A lysine projects from a helix right beside a leucine, setting a positive charge against a nonpolar surface. It belongs to the target, the KH type-2 domain of the GTPase Era from Syntrophus aciditrophicus, and the binder is a nanobody. All structures and outcomes here are predictions, with no binding measurements behind them.

Target sequence: THKEIPYSSAVVVDAFKEDEARNLIRISATINVEKESQKGIIIGKKGTMLKEIGTRARVDMEKFFATRIFLELFVRVRK

Starting nanobody: EVQLVESGGGLVKPGGSLRLSCAASGFTFSLYAMAWFRQAPGKEREFVSAILNFGSTYYADSVKGRFTISRDNAKNSLYLQMNSLRAEDTAVYYCAAERSSIYQTLEYGGADYWGQGTLVTVSS

Backbone model:
């Protein structure tokens, strides 16, 4: 899952916004890969791998912050 | 029990307009990203449009500028305004819901819940 530990320099947090009225944190992040083949692996058939990655990351962050997390992930090919 | 019920399909002439609706029940609508897909006879189901929880919208290139997705969280409803319809738009249109709110999951067909579809026919 995506942890706050920087295991991959390819992950960039694009936005981190607290929404106290709704008692949640909105996070947008991008997973940068070098090749289209790597993007395909991370997304997986019918998006299942990306869904699993996002779900595990959201659950882990909800435990860490003790708050509901709304997580948006993108996978992009960058050099 | 989760239900997604599409409506608004029908027969329309090229250049015409239709508005599709999807009524949702059985889950907290505001926590889900919503999307429209379509499936033409003999083809794979393809992504049409998505709208995320906070209003970000995404469109397939083939419908961009002609279709507008919207949602009304108070009415648990998702909408698709289809303008400038073409014969190529003929398909069964499906409503879909995805809890992770990840656009690319939806784009690649990953959804938690699916409706049964409403038929749109664009023909002279």
């Amino acid at each position: 899952t995506h942890k706050e530990i920087p295991y991959s320099s390819a992950v960039v947090v694009d936005a981190f916004k607290e929404d106290e009225a709704r008692n949640l944190i909105r996070i947008s992040a991008t997973i940068n890969v070098e090749k289209e083949s790597q993007k395909g692996i991370i997304i997986g058939k019918k998006g299942t791998m990306l869904k699993e990655i996002g779900t595990r990351a959201r659950v882990d962050m909800e435990k860490f912050f003790a708050t509901r997390i709304f997580l948006e992930l993108f996978v992009r090919v960058r050099k | 029990e989760v239900q997604l019920v599409e409506s608004g399909g029908g027969l329309v002439k090229p250049g015409g307009s239709l508005r599709l609706s999807c009524a949702a029940s059985g889950f907290t609508f505001s926590l889900y990203a919503m999307a429209w897909f379509r499936q033409a006879p003999g083809k794979e189901r393809e992504f049409v449009s998505a709208i995320l929880n906070f209003g970000s919208t995404y469109y397939a290139d083939s419908v961009k500028g002609r279709f507008t997705i919207s949602r009304d969280n108070a009415k648990n409803s998702l909408y698709l305004q289809m303008n400038s319809l073409r014969a190529e738009d003929t398909a069964v249109y499906y409503c879909a819901a995805e809890r992770s709110s990840i656009y690319q999951t939806l784009e690649y067909g990953g959804a938690d819940y699916w409706g049964q579809g409403t038929l749109v026919t664009v023909s002279s």

Numbering runs sequentially along each chain, without an antibody scheme, so that lysine is target Lys51. Each round makes substitutions in the parent sequence, the best nanobody so far, which changes only when a variant ranks higher.

Round 1 makes Thr105Val in CDR3. The starting design cannot be placed reliably on the target, so the threonine's contacts are unknown. The variant ranks far higher and becomes the parent sequence. Val105 rests against target Leu50 and Lys51. Exchanging a hydroxyl for a methyl probably suits the leucine and the hydrocarbon stem of the lysine.

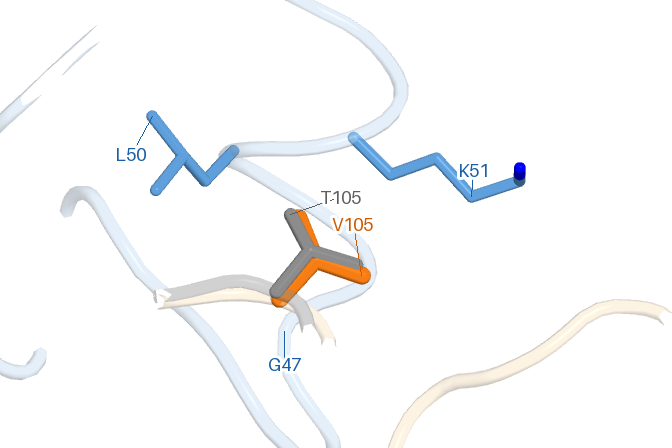
Thr105Val beside target Gly47, Leu50 and Lys51, with the old side chain gray, the new one orange and target residues blue. Each close-up shows one of several predicted models, with close polar atoms joined by dashes; only those that persist from model to model count as bonds in the text.

Round 2 combines Glu98Asp, Ser101Asn and Ile102Gln in CDR3. Glu98 forms a salt bridge with target Lys51, Ser101 grazes the target strand from Phe70 to Leu73, and Ile102 lies against target Leu50 and Leu73. The combination ranks lower. Asp98 keeps the bridge and Asn101 makes only light contact, while Gln102 hydrogen-bonds to the strand's backbone but loses Leu50. A polar amide may be a poor replacement between two leucines.

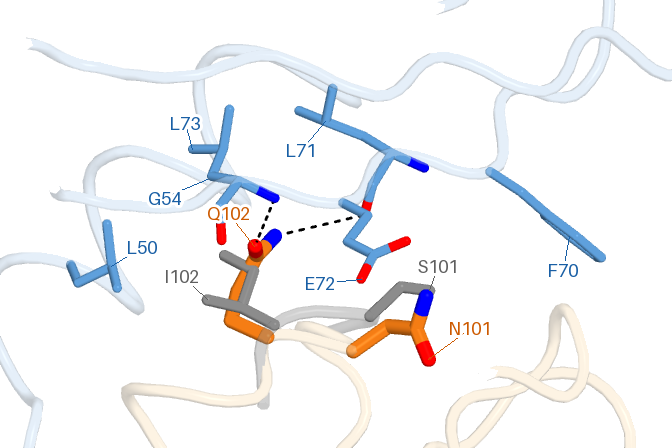
Ile102Gln and Ser101Asn near target Leu50 and the strand from Phe70 to Leu73.

Round 3 tests Arg99Asp, replacing a CDR3 arginine that sits near the like charge of target Arg58. It underperforms badly in silico. Asp99 gains a salt bridge to target Lys51, while binder Leu31 loses target Arg68. These contacts hardly explain so large a drop, though a second acid next to binder Glu98 might disturb the loop.

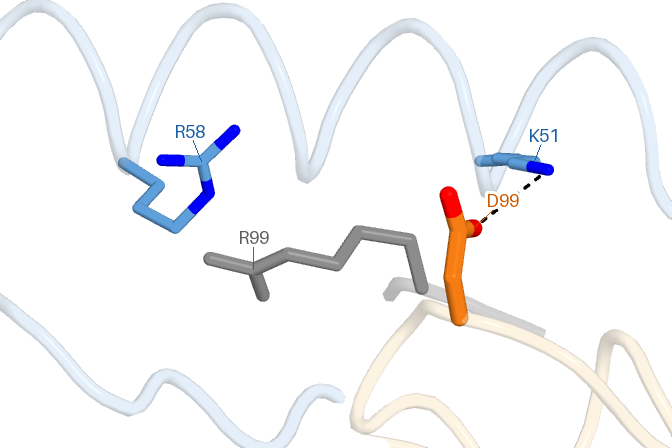
Arg99Asp with target Lys51 and Arg58.

Round 4 takes Glu98Asp alone. The glutamate both leans on target Lys51 and pairs with its charge. The ranking is essentially unchanged, and the parent sequence stays. The shorter aspartate retains the salt bridge, and binder Ser100 takes up the packing against the lysine, so either acid seems to serve.

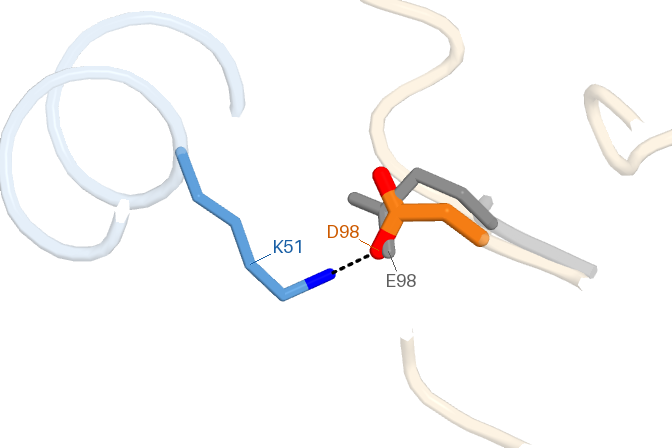
Glu98Asp beside target Lys51.

Round 5 moves to CDR2 with Ser56Arg and Tyr58Asn. Ser56 scarcely reaches target Glu72, and Tyr58 rests on target Phe74. This pair ranks lower. Arg56 forms a salt bridge with Glu72, but Asn58 has no lasting contact. An exposed ion pair, competing with water, may not repay the loss of aromatic packing.

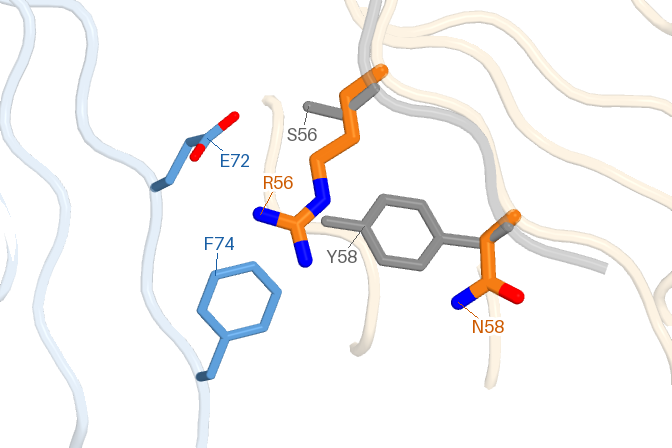
Ser56Arg and Tyr58Asn with target Glu72 and Phe74.

Round 6 pairs Leu52Arg in CDR2 with Ile102Leu. Leu52 touches target Glu72, and Ile102 meets target Leu50 and Leu73. The result ranks far lower. Arg52 bridges to Glu72 and, along with binder Ser101, presses on target Phe70; Leu102 keeps both leucines and adds Glu72. Binder Leu31, however, loses target Arg68 and Phe70. The new shapes may displace CDR1, but neither substitution can be blamed alone.

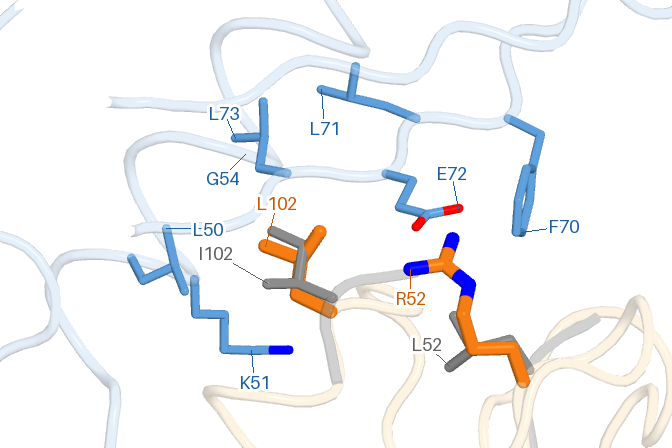
Ile102Leu and Leu52Arg among target Leu50, Phe70, Glu72 and Leu73.

Round 7 introduces Asn53Glu and Ser101Thr. Asn53, in CDR2, lies against target Phe70, which Ser101 only brushes. The variant underperforms in silico. Glu53 keeps Phe70 and adds a salt bridge to target Arg68, while Thr101 moves onto Phe70 and binder Leu31 leaves it. Crowding around this ring is a plausible cost.

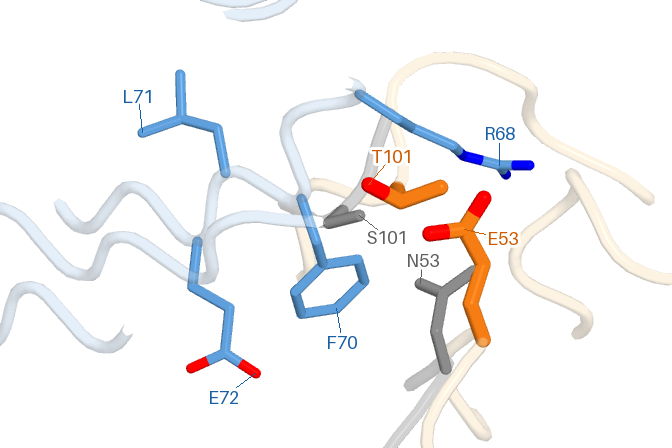
Ser101Thr and Asn53Glu near target Arg68, Phe70 and Glu72.

Round 8 changes only the serine that skims the target strand, with Ser101Trp. The design ranks much lower. Trp101 makes a firmer contact with target Phe70, yet its bulky indole probably fits poorly where CDR3 runs close to the strand. Added contact need not mean a better fit.

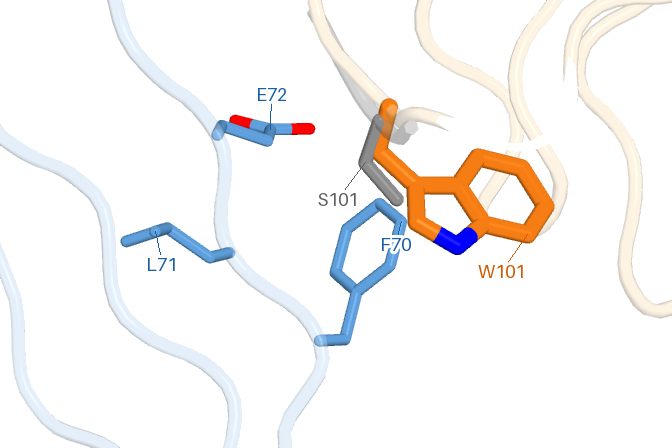
Ser101Trp beside target Phe70, Leu71 and Glu72.

Round 9 replaces two tyrosines through Tyr58Met and Tyr108Glu. Tyr58 contacts target Phe74, and Tyr108, in CDR3, covers target Ile43 and Lys46. The variant ranks far lower, and it has no dependable pose from which to read contacts. Removing both rings may strip away packing that helps orient the nanobody.

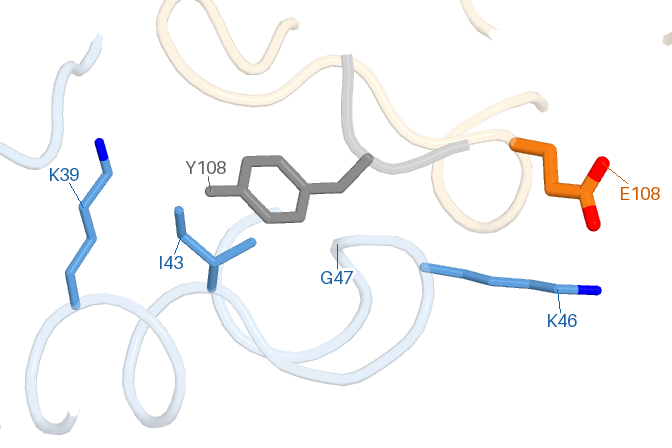
Tyr108Glu near target Lys39, Ile43 and Lys46, with the variant laid onto the earlier design's pose.

Round 10 makes Asn53Ile and Tyr58Gly, at residues touching target Phe70 and Phe74, respectively. In silico, it underperforms by a wide margin. Ile53 still meets Phe70, whereas Gly58 makes no stable contact. Loss of the tyrosine ring, together with glycine's flexibility, is the likelier cause, although the two substitutions are not separated.

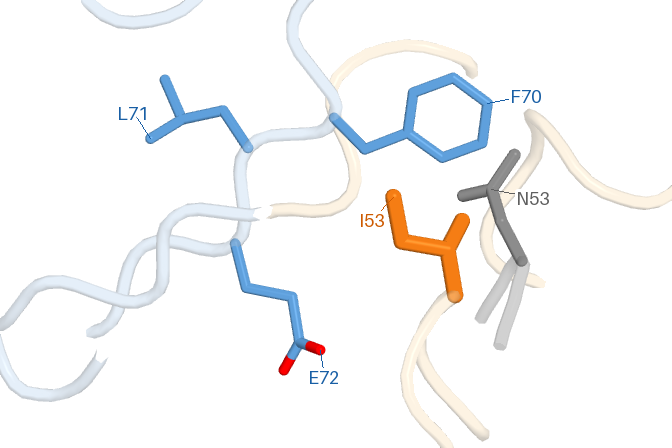
Asn53Ile with target Phe70, Leu71 and Glu72.

Round 11 brings together Asn53Val, Glu98Asp and Ser101Asn. The old residues respectively lie on target Phe70, pair with target Lys51 and graze the target strand. This variant ranks higher, and all three substitutions enter the parent sequence. Val53 sits on Phe70, Asp98 holds the salt bridge, and Asn101 lightly touches target Leu71 and Glu72. Since Glu98Asp alone is neutral, the gain probably involves the other two. A compact nonpolar valine may suit the ring, but its effect is not isolated.

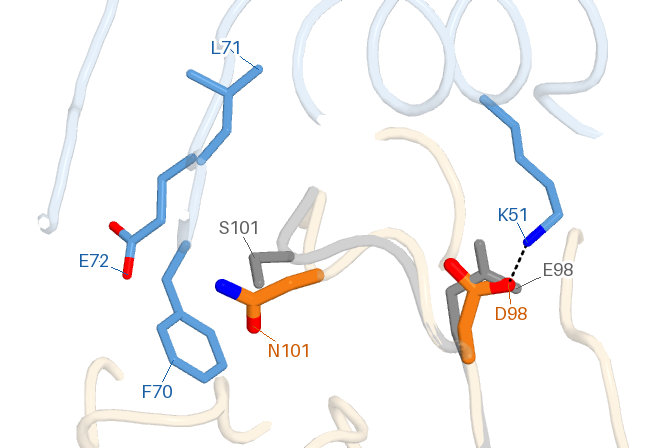
Ser101Asn and Glu98Asp with target Lys51, Leu71 and Glu72.

Round 12 tries Asn101Pro, where the asparagine just reaches target Leu71 and Glu72. It ranks far lower. Pro101 settles against target Phe70, binder Leu52 loses Glu72, and binder Phe54 picks up target Arg22. Proline restricts the backbone and lacks an amide hydrogen, so it may distort this stretch of CDR3.

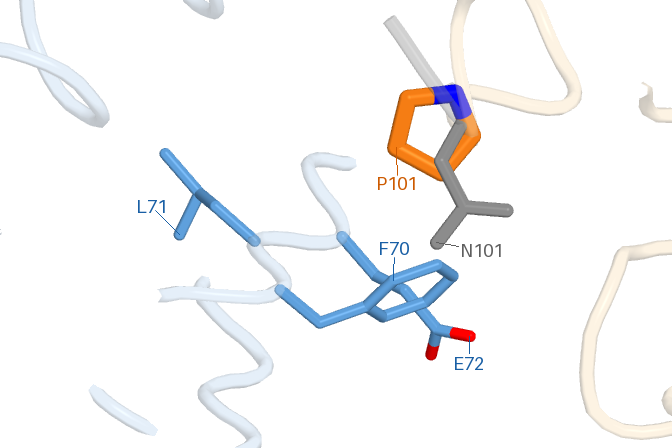
Asn101Pro beside target Phe70, Leu71 and Glu72.

Round 13 applies Gln104Glu and Gly110Trp in CDR3. Gln104 nestles among target Ile43, Phe74 and Val75 and hydrogen-bonds to the Val75 backbone, while Gly110 shares a backbone hydrogen bond with target Lys46. The pair underperforms severely in silico, leaving no trustworthy pose. Glutamate would put a charge in nonpolar surroundings and remove a hydrogen-bond donor, and tryptophan may block the close approach that glycine allows. Either could be responsible.

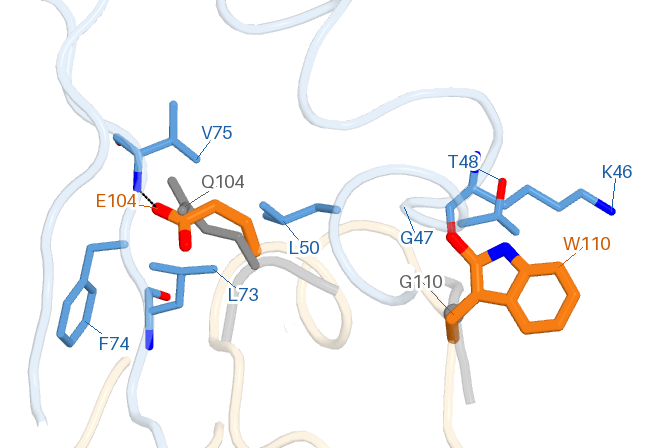
Gln104Glu and Gly110Trp with target Lys46, Phe74 and Val75.

Round 14 makes Leu31Ile in CDR1 and Ser100Glu in CDR3. Leu31 contacts target Arg68 and Phe70, and Ser100 only skims target Lys51, Thr55 and Leu71. The variant outperforms the parent sequence in silico, and both substitutions are carried forward. Glu100 lies along target Thr55 and Arg58, with a hydrogen bond to the first and a salt bridge to the second. Ile31 keeps only Phe70. Binder Asn101 gains a hydrogen bond to target Glu72 as binder Leu52 loses that residue. The longer acid reaching the helix is a likely benefit, though Ile31 may contribute.

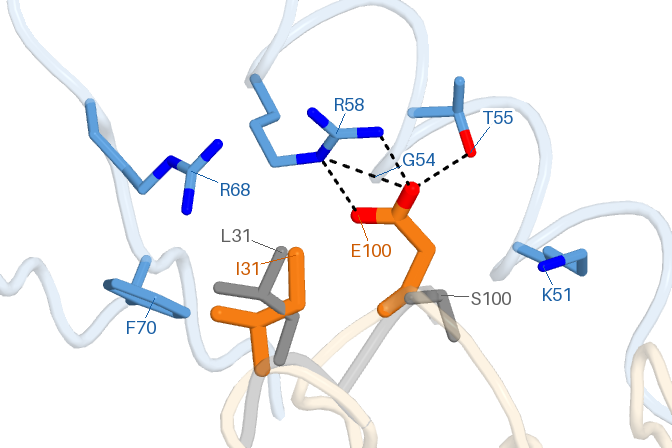
Ser100Glu and Leu31Ile with target Thr55, Arg58, Arg68 and Phe70.

Round 15 combines Ile31Glu, Phe54Thr and Tyr108Asn. Ile31 touches target Phe70, Phe54 in CDR2 spans target Leu24, Arg26 and Phe70, and Tyr108 rests on target Ile43. A much lower ranking follows. Glu31 keeps Phe70 and bridges to target Arg68, Thr54 hydrogen-bonds to target Glu72, and Asn108 shifts to target Lys46. These smaller or more polar side chains apparently cannot replace the broad packing of two aromatic rings.

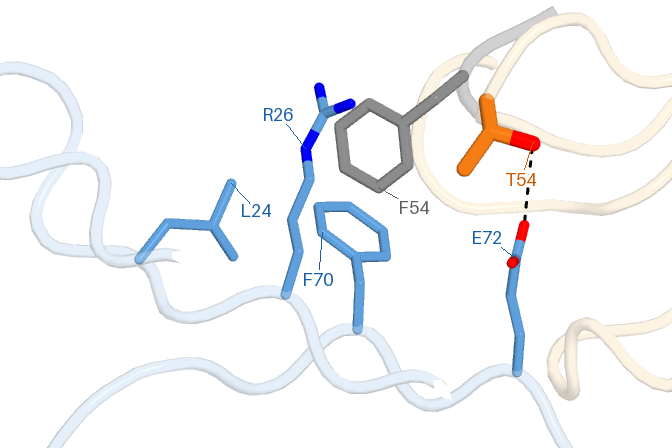
Phe54Thr near target Leu24, Arg26, Phe70 and Glu72.

Round 16 shortens two side chains with Val53Gly and Arg99Ala. Val53 sits on target Phe70, and Arg99 lies against target Arg58 and near target Arg68 despite their shared charge. The design ranks lower. Gly53 scarcely meets Phe70, Ala99 only brushes target Lys51, and binder Ile31 loses Phe70. Lost packing seems to outweigh any relief from repulsion.

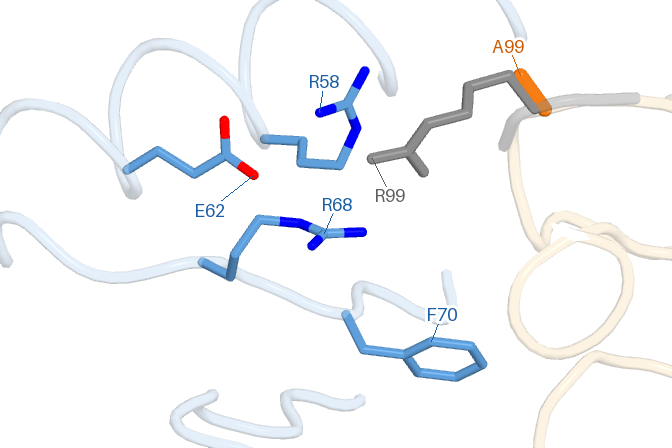
Arg99Ala with target Arg58, Glu62, Arg68 and Phe70.

Round 17 makes Asp98Ser, Ile102Thr and Asp112Ser in CDR3. Both aspartates form salt bridges with target Lys51, and Ile102 contacts target Leu50 and Leu73. This variant ranks far lower. Ser98 has no persistent contact, Ser112 offers the lysine only a hydrogen bond, and Thr102 keeps both leucines while bonding to the Leu73 backbone. New hydrogen bonds probably fail to make up for the missing charges and the smaller nonpolar surface.

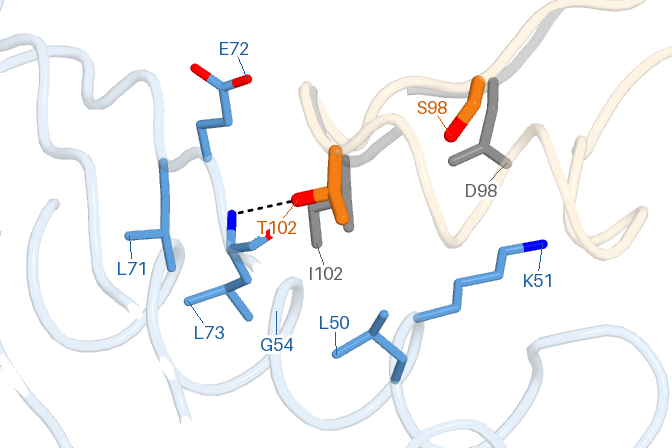
Ile102Thr and Asp98Ser near target Leu50, Lys51 and Leu73.

The best design overall comes from round 14. It carries Leu31Ile, Asn53Val, Glu98Asp, Ser100Glu, Ser101Asn and Thr105Val, ranks far higher than the start, and has a confidently predicted interface.

Final nanobody: EVQLVESGGGLVKPGGSLRLSCAASGFTFSIYAMAWFRQAPGKEREFVSAILVFGSTYYADSVKGRFTISRDNAKNSLYLQMNSLRAEDTAVYYCAADRENIYQVLEYGGADYWGQGTLVTVSS

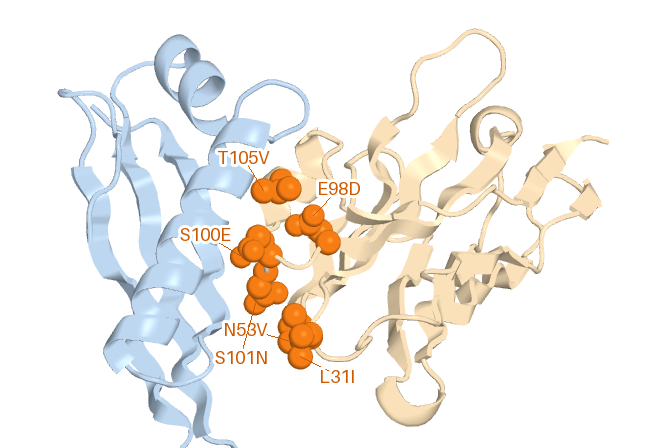
The whole final complex, with the target pale blue, the binder pale orange and side chains that differ from the start as orange spheres.

Against this target, the predictions favor a CDR3 with a nonpolar center and acidic flanks. Binder Val105, the clearest single gain, joins Ile102 over the patch formed by target Leu50 and Leu73. Acids at binder positions 98 and 112 pair with target Lys51, and Glu100 reaches target Thr55 and Arg58. Binder Gln104 and Gly110 supply hydrogen bonds to the target backbone. Around target Phe70, the favored arrangement is nonpolar, with binder Ile31, Val53 and Phe54, and the higher-ranking designs all retain binder Tyr58 and Tyr108. Many of these preferences rest on grouped substitutions.

The predictions disfavor tryptophan or proline at binder position 101, where serine or asparagine fits, and aspartate in place of binder Arg99, however awkward that arginine looks. They also weigh against trading aromatic or aliphatic packing for an extra salt bridge or hydrogen bond.